The target was 2-iminobutanoate/2-iminopropanoate deaminase, a bacterial enzyme.

Target sequence: MRTFVTQGDGLPVWDSPISHAVVVNDICYLSGQLSIDSAGRHVPGSARQEAARAFDNLFAALAAAGFAREDLTFIDIAFIDLADLPEVNALYIALFAQGRRPARTIYQAAALPYGGRIKVMGVAIRDTAGQATTQA

Starting binder, a nanobody numbered sequentially along its chain: QVQLVESGGGLVQAGGTLKLSCAASGSTISIYTMAWYRQAPGKQRELVASIFLSGDTKYADSVKGRFTISKDNAENTLYLRMNSLKPEDTAVYYCKALDYLRRGGEDYWGQGTQVTVSS

This is the structural model for those sequences.
């Protein structure tokens, strides 16, 4: 059974023909997020500022889907300019614990929606709910 | 797991200013959306202000223009500067870190600091 997440606290206003997330069992497929505020407007800034807002939106979608940041298994980051990678990496390193970072791909795109500098998406997987593991 | 300890509350006359602090330990505040909440006697706890990873802020309408939320990542501390205080601002103020790290949305809360605004 698929669950379609189209709204939630902290998510941008969404009139696009997509869901913020689609959940199939314990797998969460996340739509790409950009530097978009709660009113659905692009907020331009440095690559780090746009990345931070894109990640804020991605994490809000995760929470609305019943997943957590630690469940992120794959992250895709599209850049308009790969020269911005070092400053976005500084944020990225802080967001994910060493030794537990998601698989990741990055690339330079010819354009991004709204003229954005950064777009992030991901896939999250949580452990099977019936195994309430309490590892000591 | 982050521990949060609020300070800076007290008694102040209407029109006055206070600055609340929330010292964090156990984790860095740079990875959380941070917020201040308040609870007046007999009322539900309500959002006062939030600050996101981006540095964006959000304020309750009742405090907009009077209160300023900020953070200092180097000192691992969240602040709330409250200007033009009114008796209606009297409440226990709580610091909160939104924990998107864990399933179920379990958040971290401080113990609270009392703010009392006299007429």
């Amino acid at each position: 059974m698929r669950t379609f997440v189209t709204q939630g606290d902290g998510l941008p206003v969404w009139d696009s023909p997509i869901s913020h997330a689609v959940v199939v069992n314990d797998i969460c497929y996340l739509s790409g997020q950009l530097s978009i505020d709660s009113a659905g407007r692009h907020v331009p800034g440095s690559a780090r500022q746009e990345a931070a807002r894109a990640f804020d939106n991605l994490f809000a979608a995760l929470a609305a889907a019943g997943f957590a940041r630690e469940d992120l298994t794959f992250i895709d980051i599209a850049f308009i300019d790969l020269a911005d990678l070092p400053e976005v990496n500084a944020l990225y390193i802080a967001l994910f614990a060493q030794g537990r970072r998601p698989a990741r791909t990055i690339y330079q795109a010819a354009a991004l929606p709204y003229g954005g500098r950064i777009k992030v998406m991901g896939v999250a997987i949580r452990d099977t709910a019936g195994q309430a593991t309490t590892q000591a | 797991q982050v521990q949060l300890v609020e300070s800076g509350g007290g008694l102040v006359q209407a029109g006055g200013t206070l600055k609340l602090s929330c010292a964090a330990s156990g984790s860095t505040i740079s990875i959380y959306t941070m917020a201040w909440y308040r609870q007046a006697p007999g009322k539900q706890r309500e959002l006062v202000a939030s600050i996101f990873l981006s540095g964006d802020t959000k304020y309750a309408d009742s405090v907009k223009g009077r209160f300023t939320i900020s953070k200092d990542n180097a000192e691992n501390t969240l602040y709330l500067r409250m200007n033009s205080l009114k008796p209606e601002d009297t409440a226990v103020y709580y610091c909160k870190a939104l924990d998107y790290l864990r399933r179920g949305g379990e958040d971290y809360w401080g113990q609270g600091t009392q703010v009392t605004v006299s007429s």

The structures and the shifts in binding described here all came from computation; none was measured in the laboratory.

### Variant 1: p.Ile31Glu

The first variant replaced Ile31, in the binder's first CDR (one of its three antigen-binding loops), with glutamate. Ile31 had rested its greasy side chain against the target's Ala94, while its backbone hydrogen-bonded to the target's Arg69.

Let's talk about p.Ile31Glu. It was predicted to hurt binding to the target, so the starting design remained the current lead.

With Glu31 in place, the model no longer gave a trustworthy arrangement of the two proteins, and no new contacts could be read from it. A likely reason is that a charged side chain is a poor match for the nonpolar surface at Ala94, even with the positively charged Arg69 nearby.

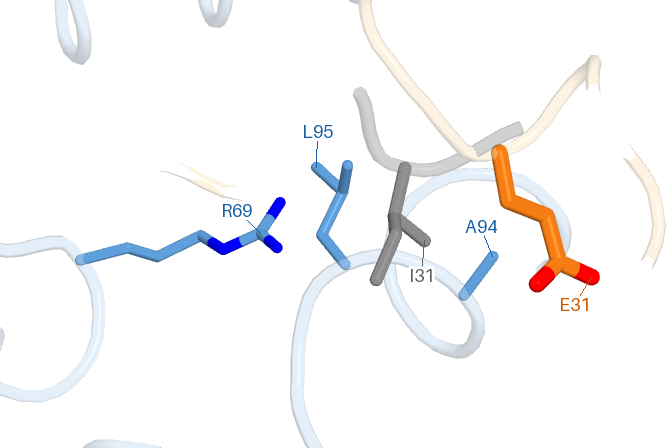
Close-up of p.Ile31Glu, with the old side chain in gray, the new one in orange and the target's Arg69, Ala94 and Leu95 in blue. Dashes in these pictures mark polar contacts in a single prediction; some don't hold up in repeat predictions, and the text doesn't count them.

### Variant 2: p.Leu53Val

Next came Leu53, in the second CDR, shortened to valine. Leu53 had sat against the target's Asp56 and Phe59, and its backbone had hydrogen-bonded to that same Asp56.

p.Leu53Val vs. the current lead: predicted to be weaker. The substitution was dropped.

The modelled complex became too uncertain to show what Val53 touched. Valine is as nonpolar as leucine but smaller, so it probably filled the space near Phe59 less well.

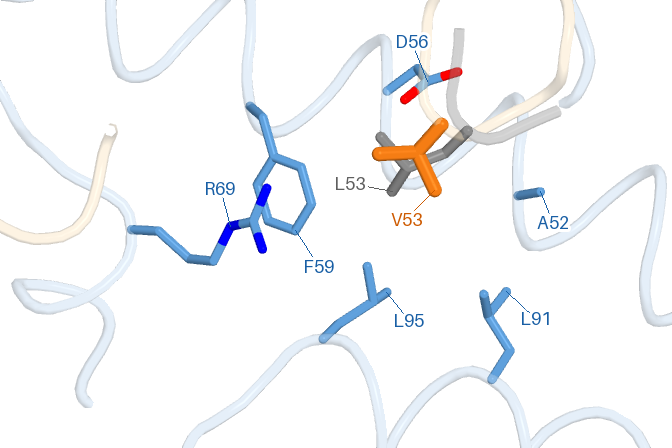
Close-up of p.Leu53Val with the target's Ala52, Asp56, Phe59, Arg69, Leu91 and Leu95.

### Variant 3: p.Tyr100Leu

This substitution exchanged an aromatic residue in the third CDR for an aliphatic one. Tyr100 had lain against the target's Phe59 and Ala63, and its backbone had paired with the backbone of the target's Arg69 through a hydrogen bond.

Binding after p.Tyr100Leu was predicted to be about the same. With no gain to bank, the current lead kept its tyrosine.

Leu100 retained the backbone hydrogen bond to Arg69 but lost the side-chain contacts with Phe59 and Ala63. This suggests that the tyrosine ring had been adding little, and that the backbone bond was the more important part of this residue's role.

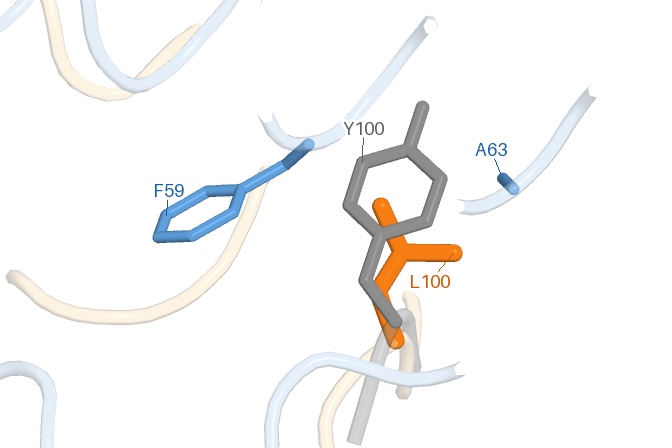
Close-up of p.Tyr100Leu with the target's Phe59 and Ala63.

### Variant 4: p.Ile31Val, p.Leu53Ser and p.Leu101Asn

Three substitutions arrived together, one in each CDR. Ile31 and Leu53 had the contacts already described: Ile31 with the target's Arg69 and Ala94, Leu53 with its Asp56 and Phe59. Leu101, in the third CDR, had rested on the target's Arg69.

For binding to the target, the trio was predicted to be detrimental, and the current lead stood unchanged.

None of the three new residues could be placed reliably against the target. All three changes trimmed nonpolar bulk or replaced it with polarity, which may have weakened the greasy part of the interface. Because they were tried together, the loss cannot be assigned to any one of them.

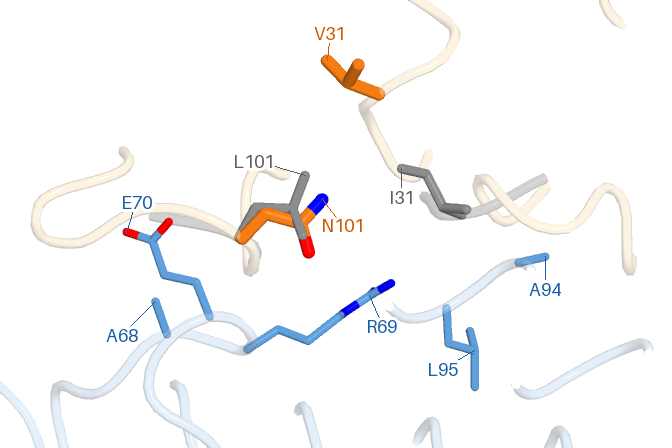
Close-up of p.Leu101Asn and p.Ile31Val with the target's Ala68, Arg69, Glu70, Ala94 and Leu95.

### Variant 5: p.Phe52Lys

Phe52, in the second CDR, gave way to lysine. The phenylalanine had only grazed the target's Asp56.

If the binder underwent p.Phe52Lys, its complex with the target was expected to form more readily. This variant became the current lead.

The Lys52 side chain hydrogen-bonded to the backbone of the target's Gly10 and settled against Asp56. Neighbouring Leu53 lost its side-chain contacts with Asp56 and Phe59, though its backbone bond to Asp56 survived. The gain probably reflects a positive charge placed beside an acidic residue, where a nonpolar ring had found little to hold.

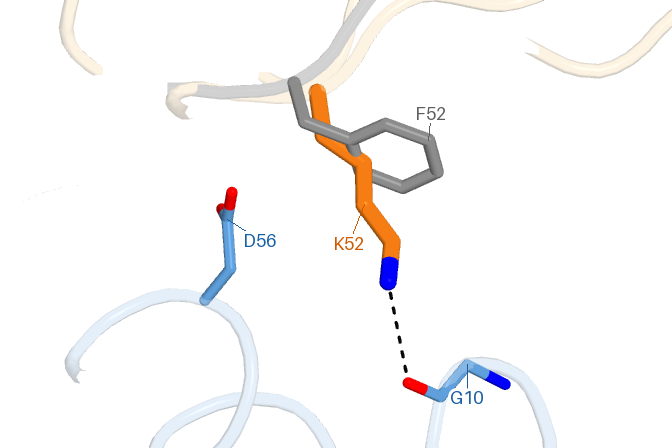
Close-up of p.Phe52Lys with the target's Gly10 and Asp56.

### Variant 6: p.Leu53Phe

Position 53 was tested again, this time with a larger, aromatic side chain. In the current lead, Leu53 was holding the target's Asp56 through its backbone alone.

Let's talk about p.Leu53Phe. The prediction was that it hurts binding to the target, and leucine stayed.

No dependable placement emerged for Phe53, so its contacts are unknown. The smaller valine had also fared worse here, which hints that the site is sensitive to side-chain size and shape as well as to greasiness.

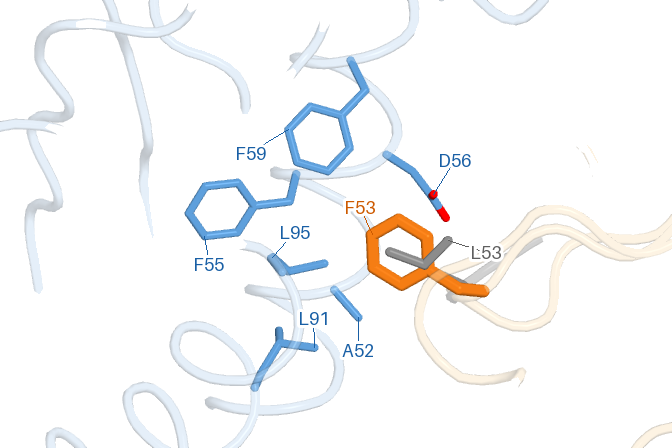
Close-up of p.Leu53Phe with the target's Ala52, Phe55, Asp56, Phe59, Leu91 and Leu95.

### Variant 7: p.Lys52Tyr

The recently introduced Lys52 was now exchanged for tyrosine. The lysine had been hydrogen-bonding to the backbone of the target's Gly10 and lying against its Asp56.

p.Lys52Tyr vs. the current lead: weaker, by prediction. Lys52 was kept.

Tyr52 merely brushed Asp56 and lost the bond to Gly10. Leu53 did recover its contacts with Asp56 and Phe59, but apparently not enough to compensate. As with the original phenylalanine, an aromatic ring seems to offer less here than a positive charge facing an acidic residue.

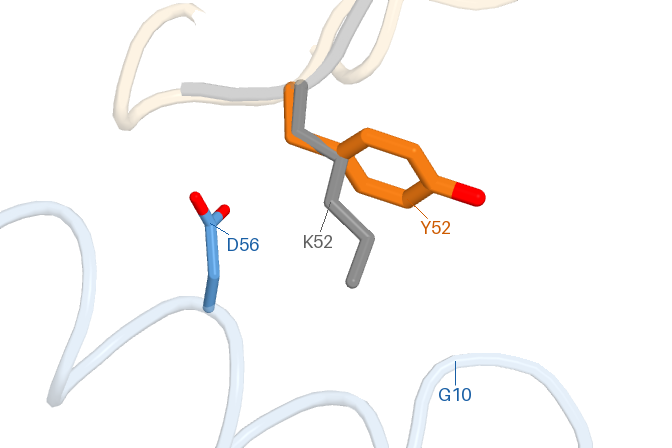
Close-up of p.Lys52Tyr with the target's Gly10 and Asp56.

### Variant 8: p.Ser54Gly

Ser54, also in the second CDR, lost its side chain altogether. It had touched the target's Arg53 and hydrogen-bonded to the target's Asp56 through both its backbone and its side chain.

Binding after p.Ser54Gly was predicted to be stronger, and the glycine was carried forward in a new current lead.

Gly54 gave up the side-chain bond, yet its backbone now hydrogen-bonded to both Arg53 and Asp56. Having no side chain, glycine may simply have let the backbone approach the target more freely.

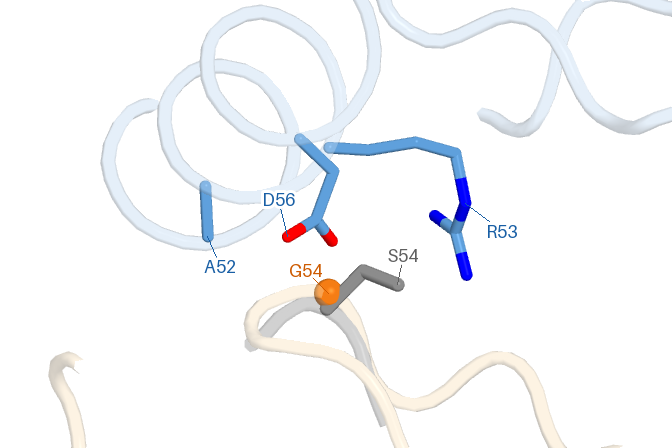
Close-up of p.Ser54Gly with the target's Ala52, Arg53 and Asp56.

### Variant 9: p.Tyr100Leu

The leucine substitution at position 100 was repeated, now alongside Lys52 and Gly54. In this lead, Tyr100 was contributing only its backbone bond to the backbone of the target's Arg69.

For binding to the target, p.Tyr100Leu was again predicted to be neutral, or nearly so. The current lead did not change.

Leu100 preserved the backbone bond, and the binder's Arg103 gained contact with the target's Ala68. With the main interaction at position 100 intact, a similar result is unsurprising.

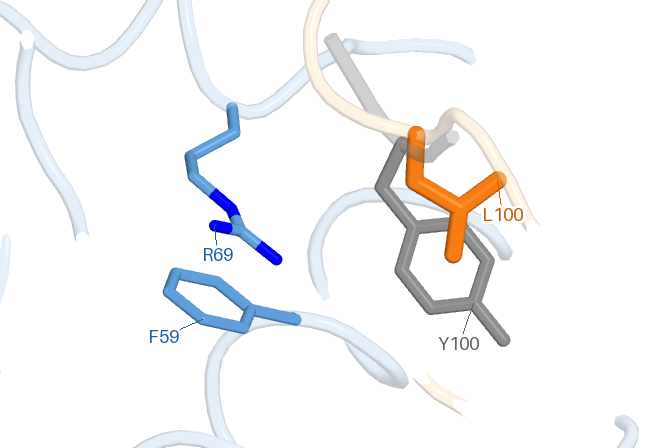
Close-up of p.Tyr100Leu, tried in the later lead, with the target's Phe59 and Arg69.

### Variant 10: p.Gly54Ile

Gly54 was replaced by isoleucine, a bulky, branched residue. The glycine backbone had been hydrogen-bonding to the target's Arg53 and Asp56.

If the binder underwent p.Gly54Ile, its complex with the target was expected to form far less readily. The glycine was retained.

The model could not settle on a credible way for the proteins to meet. The likeliest explanation is crowding: a large side chain where the backbone itself needs to lie close to the target.

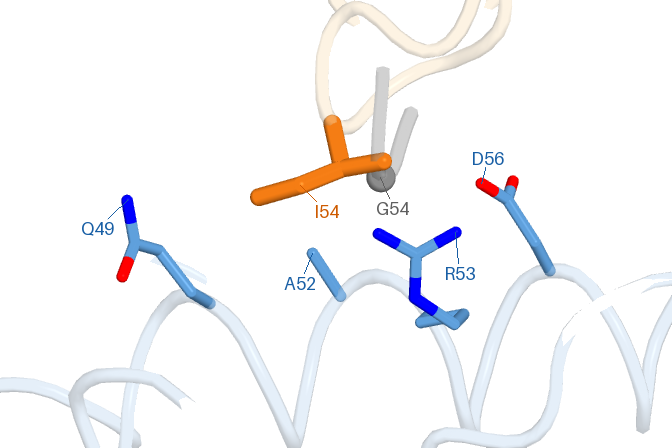
Close-up of p.Gly54Ile with the target's Gln49, Ala52, Arg53 and Asp56.

### Variant 11: p.Leu53Met, p.Tyr100Arg and p.Leu101Glu

Another trio followed, one substitution in the second CDR and two in the third. Leu53 had been touching the target's Asp56 and hydrogen-bonding to it through its backbone. Tyr100 and Leu101 had each formed a backbone-to-backbone hydrogen bond, with the target's Arg69 and Glu70 respectively.

Let's talk about these three together. They were predicted to help binding to the target, and all three entered the new current lead.

Met53 kept its backbone bond and reached a wider patch: the target's Ala52, Phe55, Asp56, Phe59 and Leu95. Arg100 and Glu101 kept their backbone bonds, and Glu101 also lay against Arg69, a pairing of opposite charges. Ile31 lost its backbone bond to Arg69. These contacts plausibly explain the gain, but the trial cannot say how much each substitution contributed.

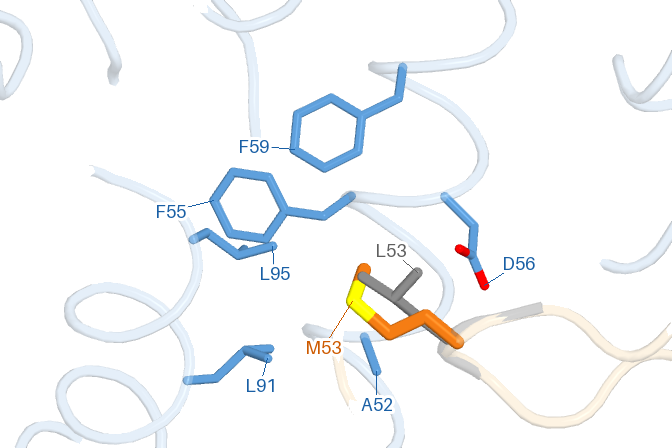
Close-up of p.Leu53Met with the target's Ala52, Phe55, Asp56, Phe59, Leu91 and Leu95.

### Variant 12: p.Arg103Gly

Arg103, in the third CDR, was cut back to glycine. It had formed a salt bridge with the target's Asp71, rested on Phe67, Ala68 and Arg126, and hydrogen-bonded to Glu70 through its backbone.

p.Arg103Gly vs. the current lead: the modelled complex was weaker, and Arg103 stayed.

Gly103 held no lasting contact with the target. Glu101 gained a backbone hydrogen bond to Arg69 but no longer rested against it. Losing the positive charge that had paired with Asp71 is the probable cause.

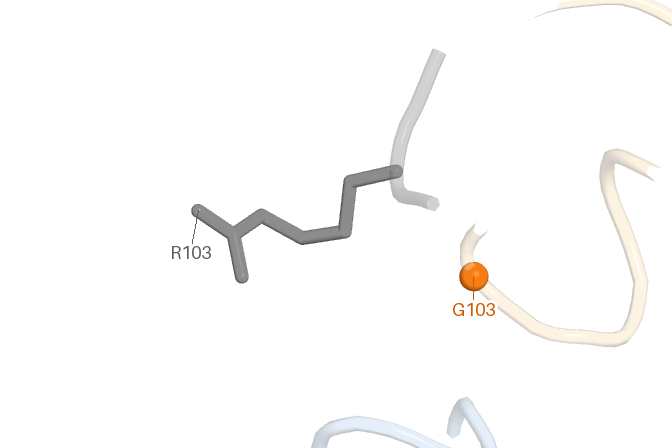
Close-up of p.Arg103Gly, with the old binder laid onto the new pose and no target residue near enough to be drawn.

### Variant 13: p.Gly55Tyr

Here a glycine in the second CDR became a large aromatic residue. Gly55 had made only slight contact with the target's Arg53.

Binding after p.Gly55Tyr was predicted to be weaker, so this glycine also remained.

Tyr55 found no stable partner on the target, and Glu101, some distance along the chain, lost its contact with Arg69. The contacts do not fully explain the drop, though the added bulk evidently earned nothing in return.

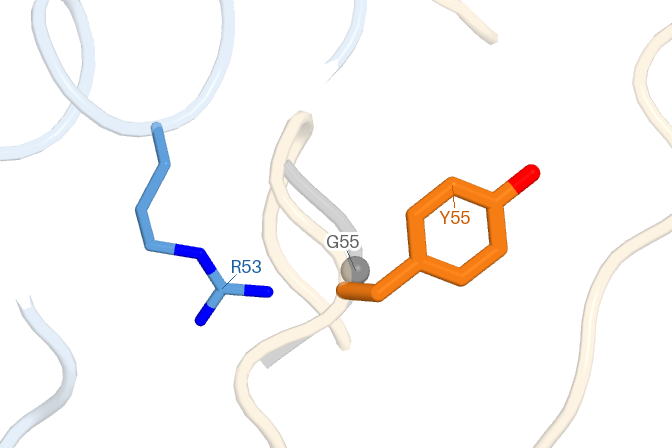
Close-up of p.Gly55Tyr with the target's Arg53.

### Variant 14: p.Thr33Val

Thr33, in the first CDR, was changed to valine, which is similar in size but lacks the hydroxyl group. The threonine had no lasting contact with the target.

For binding to the target, p.Thr33Val was predicted to be strongly beneficial, and it became the current lead.

Val33 itself only skimmed the target's Asp56. The notable change was at Arg100, which now formed a salt bridge with Asp56 and lay against Phe59. That new charge pairing may account for much of the gain, but the contacts do not reveal how valine brought it about.

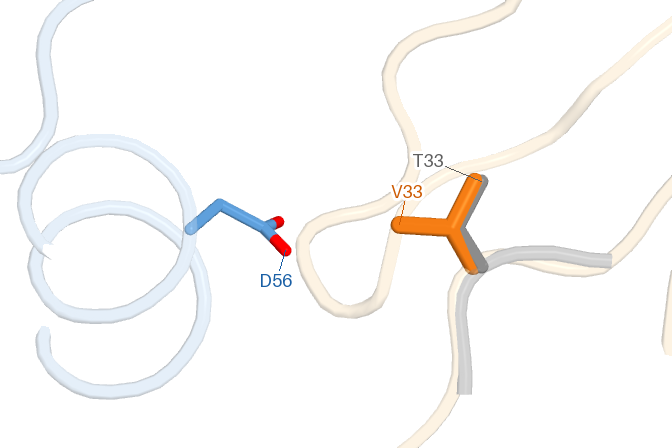
Close-up of p.Thr33Val with the target's Asp56.

### Variant 15: p.Gly54Trp, p.Asp56Tyr and p.Arg103Ser

The last variant combined two substitutions in the second CDR with one in the third. Gly54 had been hydrogen-bonding through its backbone to the target's Arg53 and Asp56. The binder's own Asp56 had formed a salt bridge with the target's Arg53. Arg103 had paired with the target's Asp71, touched Phe67, Ala68 and Arg126, and bonded to Glu70 through its backbone.

If the binder underwent all three, its complex with the target was expected to form far less readily. The current lead was left as it stood.

None of the new residues had a believable position at the interface. The set removed two charged partners and put a bulky ring in place of a glycine, which fits the large loss, although the shares cannot be separated.

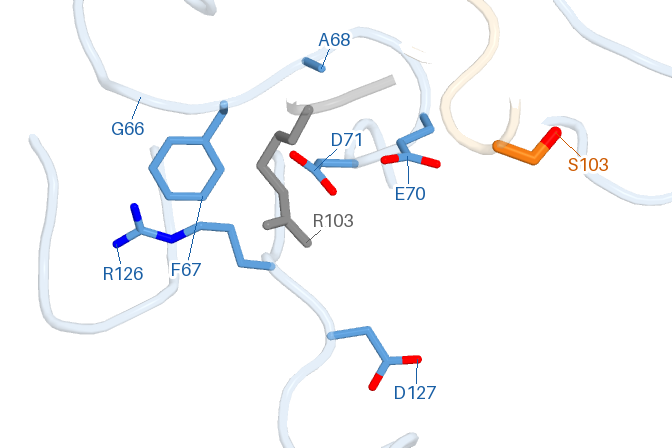
Close-up of p.Arg103Ser, laid onto the earlier design's pose, with the target's Gly66, Phe67, Ala68, Glu70, Asp71, Arg126 and Asp127.

### The overall best design

The best design was the one completed by p.Thr33Val. It also carried p.Phe52Lys, p.Leu53Met, p.Ser54Gly, p.Tyr100Arg and p.Leu101Glu, and it was predicted to bind far better than the starting nanobody.

Final binder: QVQLVESGGGLVQAGGTLKLSCAASGSTISIYVMAWYRQAPGKQRELVASIKMGGDTKYADSVKGRFTISKDNAENTLYLRMNSLKPEDTAVYYCKALDRERRGGEDYWGQGTQVTVSS

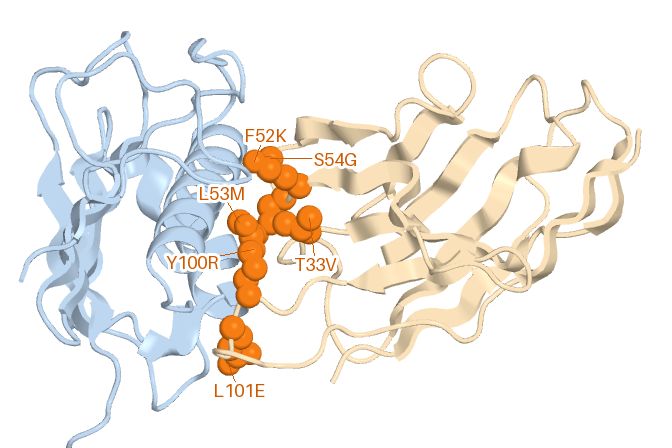
The whole final complex, with the target in pale blue, the binder in pale orange and the side chains that differ from the start as orange spheres.

### What this target wants from a binder

The predictions favored a second CDR that matched charge with charge and stayed slim where it came closest. Position 52 called for lysine, near the target's Asp56 and Gly10; both aromatic residues there ranked lower. Position 53 favored a nonpolar side chain of the right shape: valine and phenylalanine each lost to leucine, while methionine did well, though only in company. Position 54 was best as glycine, and bulk there looked costly. Glycine also beat tyrosine at position 55. The binder's Asp56 was worth keeping for its salt bridge to the target's Arg53, although its replacement was tested only within a group.

In the third CDR, Arg103 suited the acidic Asp71, and losing it alone weakened the prediction. Position 100 tolerated tyrosine or leucine equally; arginine became useful by pairing with the target's Asp56, but it arrived with other changes. So did Glu101, whose negative charge suits the target's Arg69. In the first CDR, Ile31 was best left nonpolar, against Ala94 and Leu95, and valine was strongly favored at position 33 for reasons the contacts only partly show.

The things to avoid were a charge at position 31, bulk at positions 54 and 55, and the loss of the arginine facing Asp71.